# Substitutions in a minibinder against a Vibrio DUF968 domain-containing protein

The starting design is a 69-residue helical minibinder that rests its second and third helices, and the loop between them, against a DUF968 domain-containing protein from Vibrio. All structures and binding effects described here are computed, and none has been tested experimentally.

Target sequence, possibly a single domain of the protein: MIVTNTFNENLSEESKQNWLSYWNHFNNNEYQFCAEHNCINKHHHGVLVKQTGFSDDRLFVIPLCKEHSANFLNPIELDEKVSVVPAELSL

Starting binder sequence: QSAEERRKEATRAIFEAEIEELLKLESPAEILMGFRELMEAALRSMDAKLIETVFLRQLKAKKEIEAAQ

From binder helix 2, Met39 lies against target Trp19, and Leu43 against target Ala87 and Glu88. Met46, in the binder's loop, meets target Leu59. On helix 3, Ala48 and Ile51 contact target Phe7, while Glu52 hydrogen-bonds to target Ser12 and touches Ser15. Further along, Phe55 sits against target Asn18, Trp19 and Tyr22, and binder Leu56, Leu59 and Lys62 meet target Glu14, Asn18 and Leu91, respectively.

Each candidate makes one substitution in the running best binder, initially the starting design, and is compared with it.

## 1. p.Leu56Phe

The substitution p.Leu56Phe is predicted to weaken binding and is not kept. Leu56, on helix 3, rests against target Glu14, whereas the phenylalanine candidate cannot be placed reliably on the target. A rigid aromatic ring may fit this polar stretch of target helix less well than the smaller leucine.

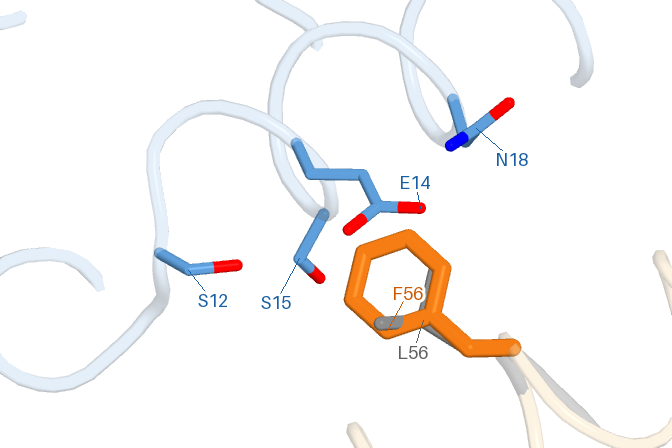
Binder p.Leu56Phe overlaid on the earlier pose, with the old side chain in gray, the new one in orange, and target Ser12, Glu14, Ser15 and Asn18 in blue. Throughout, dashed lines are the polar contacts of just the one model drawn; a bond that most other predictions lack is treated as absent in the text.

## 2. p.Met39Ser

With p.Met39Ser, predicted affinity is lower, so methionine stays. Met39 reaches from helix 2 to target Trp19, and with serine the binding arrangement becomes uncertain. A short, polar side chain probably cannot replace the flexible nonpolar surface that methionine offers the indole ring.

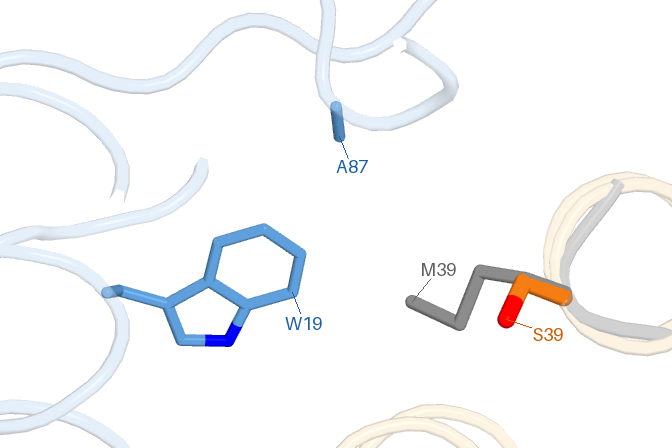
Binder p.Met39Ser overlaid on the earlier pose, with target Trp19 and Ala87.

## 3. p.Glu52Asp

The p.Glu52Asp candidate ranks higher and becomes the running best. Glu52, on helix 3, hydrogen-bonds to the backbone and side chain of target Ser12. Aspartate preserves these bonds, adds a hydrogen bond to target Ser15 and lies against Leu11. Nearby, binder Ala48 gains contact with target Asn10. Removing a methylene group appears to seat the same negative charge more snugly where the target's loop enters a helix.

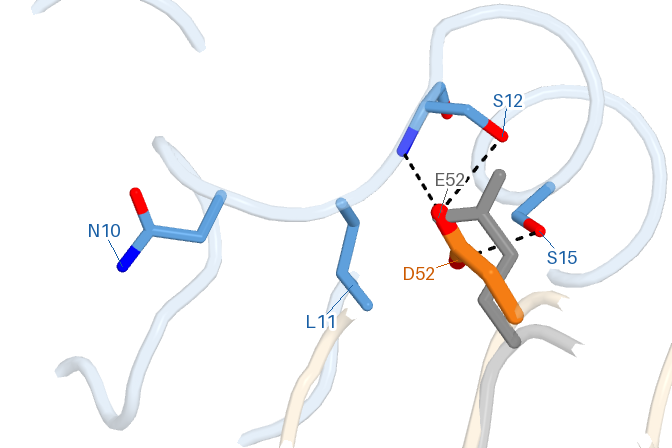
Binder p.Glu52Asp with target Asn10, Leu11, Ser12 and Ser15.

## 4. p.Ile51Pro

Introducing p.Ile51Pro is predicted to be severely damaging, and isoleucine is retained. Ile51 makes a hydrophobic contact with target Phe7, but the proline candidate has no dependable placement. Proline lacks an amide hydrogen and restricts the backbone, so it may distort helix 3 beside Asp52 as well as remove nonpolar bulk.

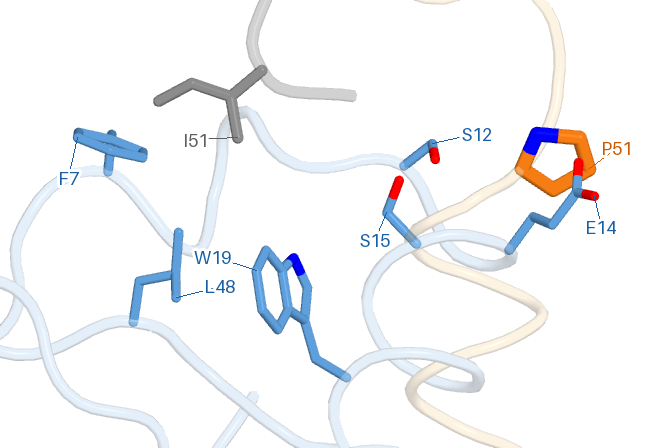
Binder p.Ile51Pro overlaid on the earlier pose, with target Phe7, Ser12, Glu14, Ser15, Trp19 and Leu48.

## 5. p.Lys8Arg

Predicted affinity is essentially unchanged by p.Lys8Arg, which is not carried forward. Position 8 lies on helix 1, where neither side chain makes a lasting contact with the target. Exchanging one positive residue for another away from the interface plausibly alters little.

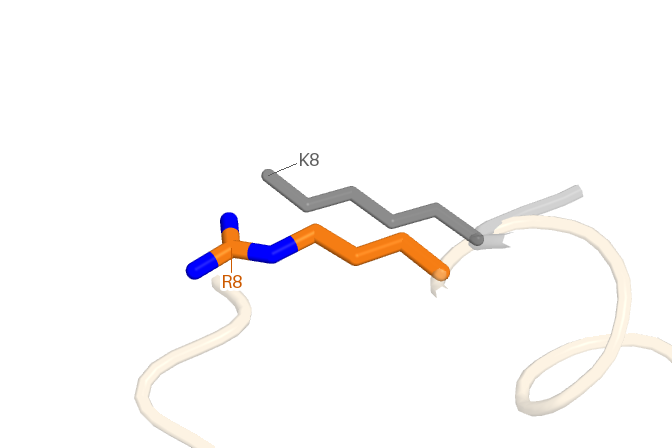
Binder p.Lys8Arg, with no target residue close enough to be drawn.

## 6. p.Asp52Phe

The p.Asp52Phe candidate ranks far lower, leaving the running best unchanged. Asp52 hydrogen-bonds to target Ser12 and Ser15, and with phenylalanine the modeled complex is poorly defined. The ring cannot reproduce those bonds and is probably too bulky for a site lined by hydroxyl and backbone groups.

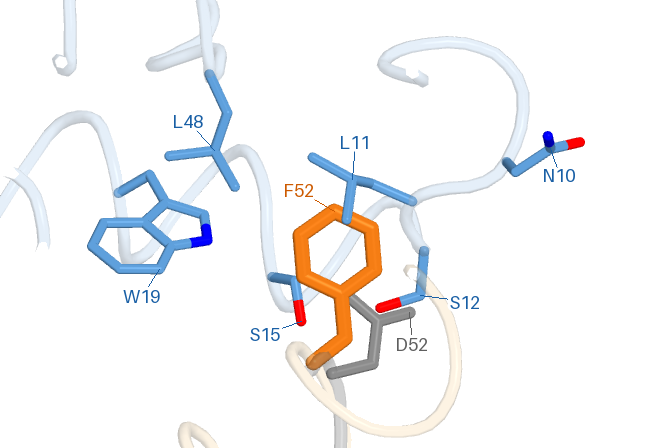
Binder p.Asp52Phe overlaid on the earlier pose, with target Asn10, Leu11, Ser12, Ser15, Trp19 and Leu48.

## 7. p.Lys62Phe

Binding is predicted to weaken with p.Lys62Phe, so lysine remains. In the running best, Lys62 on helix 3 lies against the target's last residue, Leu91, and hydrogen-bonds to its backbone. Phenylalanine only grazes that leucine. Although a hydrophobic pairing looks reasonable, the ring seems to give up the polar bond without gaining useful packing.

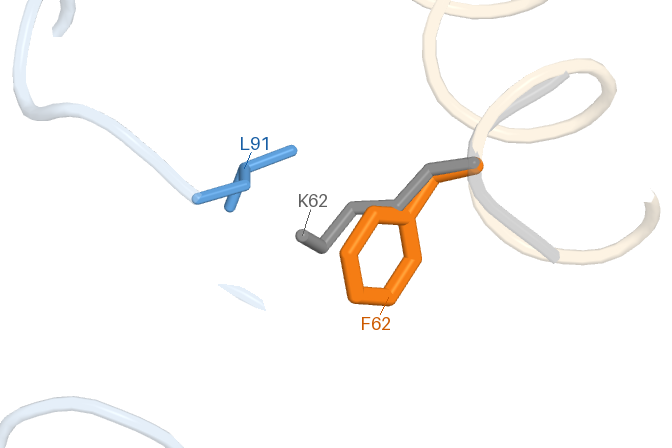
Binder p.Lys62Phe with target Leu91.

## 8. p.Asp52Lys

For p.Asp52Lys, predicted affinity is much lower, and aspartate is kept. The hydrogen-bond network with target Ser12 and Ser15 gives way to a complex with no reliable geometry. Lysine is long and positive, and its amine donates hydrogen bonds where aspartate accepts them. Together with the glutamate and phenylalanine results, this suggests that the site prefers a short acceptor.

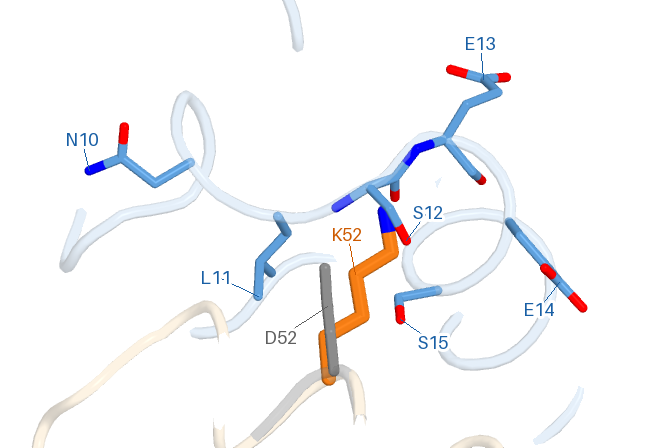
Binder p.Asp52Lys overlaid on the earlier pose, with target residues Asn10 through Ser15.

## 9. p.Leu56Arg

The substitution p.Leu56Arg is predicted to be damaging and is set aside. Leucine sits against target Glu14, whereas arginine only brushes it and forms no salt bridge despite the opposite charges. As with phenylalanine at this position, a larger side chain appears to fit less well than leucine.

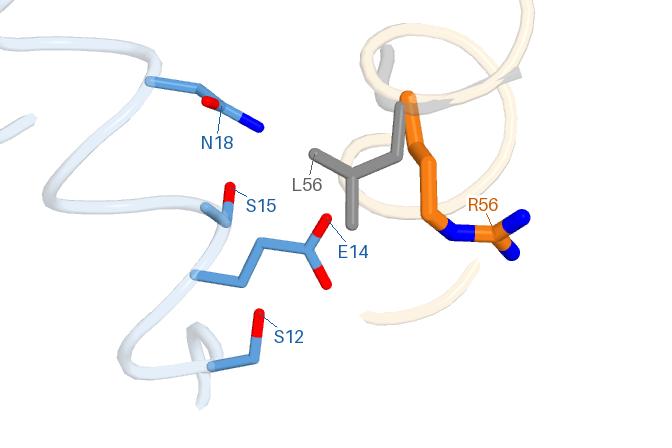
Binder p.Leu56Arg with target Ser12, Glu14, Ser15 and Asn18.

## 10. p.Arg36Asp

Introducing p.Arg36Asp is predicted to strengthen binding, and it joins Asp52 in the running best. Arg36, on helix 2, has no persistent partner on the target, while aspartate hydrogen-bonds to target Ser90. A carboxylate is a good acceptor for a serine hydroxyl, and this bond may help secure the binder beside the target's C-terminal loop.

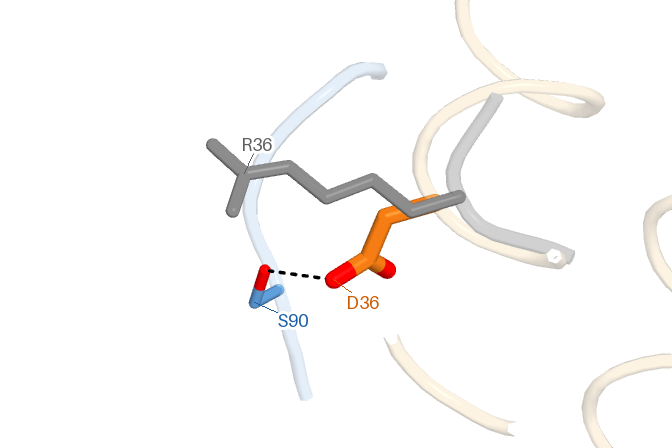
Binder p.Arg36Asp with target Ser90.

## 11. p.Phe55Tyr

The p.Phe55Tyr candidate ranks far lower and is discarded. Phe55, on helix 3, nestles against target Asn18 and Trp19, but with tyrosine the binder's position is unresolved. The only chemical difference is a hydroxyl group, which suggests that the ring tip has little spare room or no suitable polar partner.

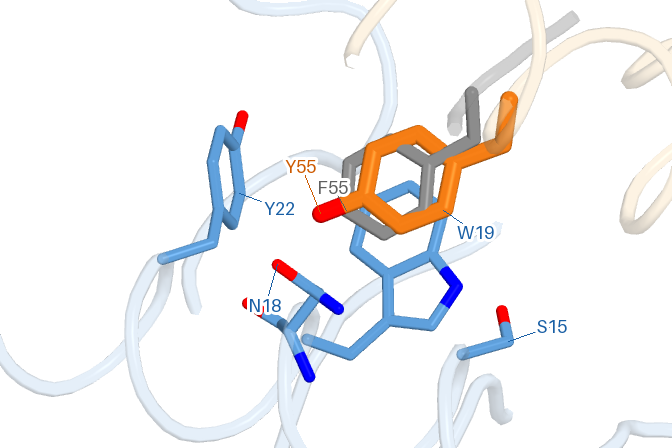
Binder p.Phe55Tyr with target Ser15, Asn18, Trp19 and Tyr22.

## 12. p.Phe55Ser

With p.Phe55Ser, binding is predicted to weaken greatly, so phenylalanine stays. No trustworthy arrangement emerges once the ring against target Asn18 and Trp19 is removed. Serine probably leaves this space unfilled, and the tyrosine and serine results together point to a need for closely fitted nonpolar bulk.

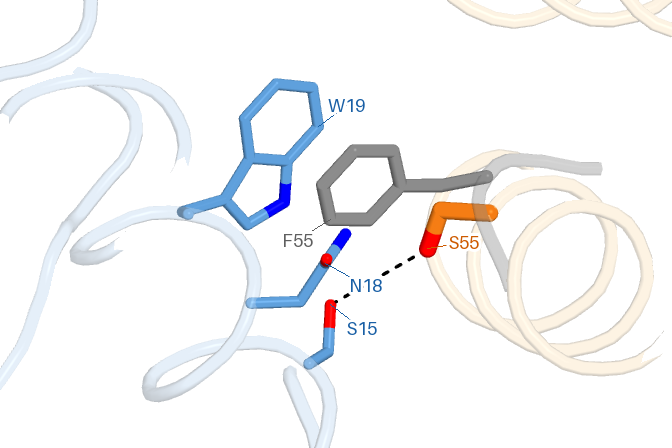
Binder p.Phe55Ser with target Ser15, Asn18 and Trp19.

## 13. p.Asp36Ser

Predicted affinity is lower with p.Asp36Ser, and the running best stands. The hydrogen bond from Asp36 to target Ser90 disappears, and serine finds no stable contact in its place. Its hydroxyl can form hydrogen bonds in principle, but may fall short of the target here.

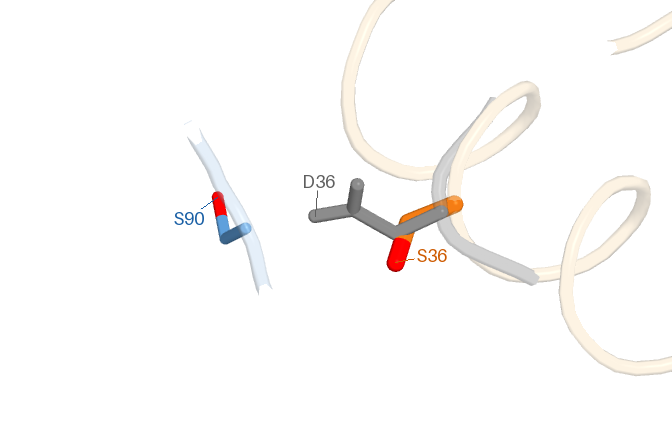
Binder p.Asp36Ser with target Ser90.

## 14. p.Asp36Thr

The p.Asp36Thr candidate ranks lower, so aspartate is retained. Threonine makes only glancing contact with target Ser90, without aspartate's hydrogen bond. Since arginine and serine also lack that bond, it seems to depend on the reach and accepting ability of the carboxylate.

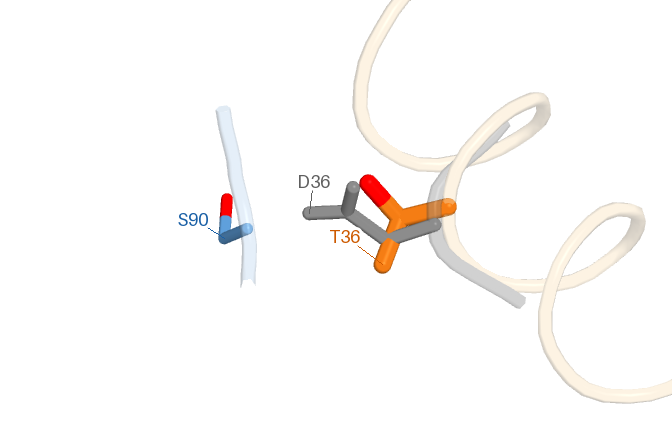
Binder p.Asp36Thr with target Ser90.

## 15. p.Glu21Arg

The substitution p.Glu21Arg is predicted to be advantageous and is carried into the running best. Neither glutamate nor arginine at this helix 1 position engages the target consistently, so the contacts do not explain the gain. The charge reversal might act through longer-range electrostatics or through the binder's own fold.

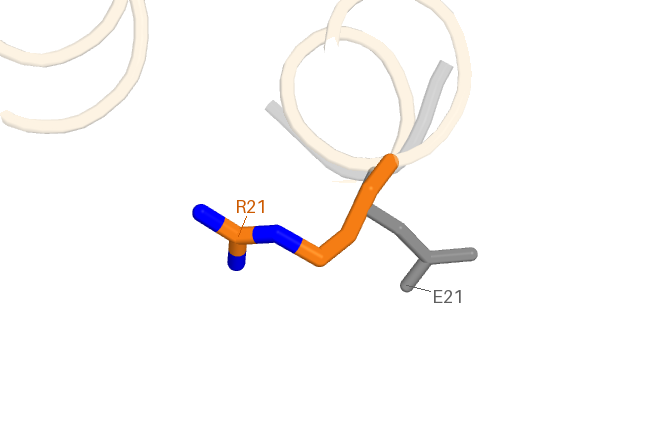
Binder p.Glu21Arg, with no target residue near enough to be shown.

## 16. p.Lys60Arg

The substitution p.Lys60Arg is predicted to be tolerated, with no clear change in binding, and is not adopted. Although position 60 belongs to helix 3, neither residue holds a contact with the target. The positive charge is also conserved, which is consistent with a neutral outcome.

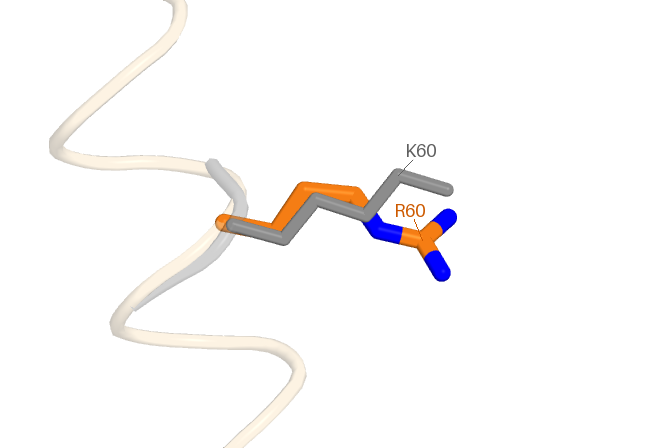
Binder p.Lys60Arg, with no target residue close enough to appear.

## The final design and what the predictions favor

The best design overall is p.Glu21Arg/p.Arg36Asp/p.Glu52Asp. It ranks far higher than the starting design, and its interface is predicted with confidence.

Final binder sequence: QSAEERRKEATRAIFEAEIERLLKLESPAEILMGFDELMEAALRSMDAKLIDTVFLRQLKAKKEIEAAQ

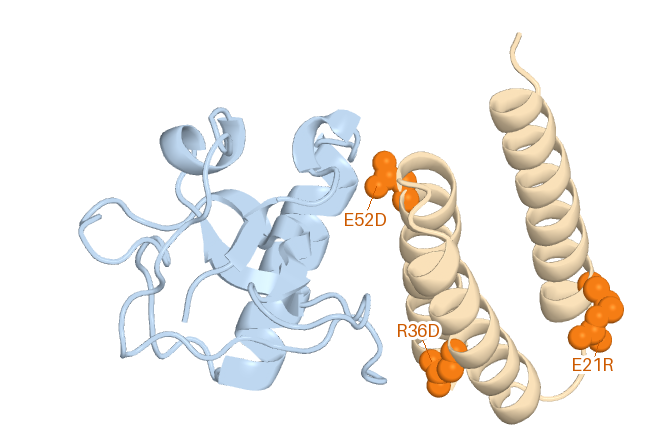
The whole final complex, with the target in pale blue, the binder in pale orange and the side chains of p.Glu21Arg/p.Arg36Asp/p.Glu52Asp as orange spheres.

The predictions favor a nonpolar center, with binder Met39 and Phe55 against target Trp19 and binder Ile51 against target Phe7. Binder Leu43, Met46, Ala48 and Leu59 extend this surface, although no alternatives were examined there. Beside target Glu14, binder position 56 does better with leucine than with phenylalanine or arginine.

Around this center, the predictions favor short carboxylates facing the target's serines: binder Asp52 for Ser12 and Ser15, and binder Asp36 for Ser90. Arginine is preferred to glutamate at binder position 21 for reasons that remain unclear. Lysine is preferred to phenylalanine at 62, although its contact with target Leu91 is not a steady feature of the final model.

The binder changes most strongly disfavored are proline at 51, phenylalanine or lysine at 52, and tyrosine or serine at 55. Small hydroxyl-bearing side chains at 36 and 39 are also best avoided, as they appear to supply neither the hydrogen bond of aspartate nor the packing of methionine.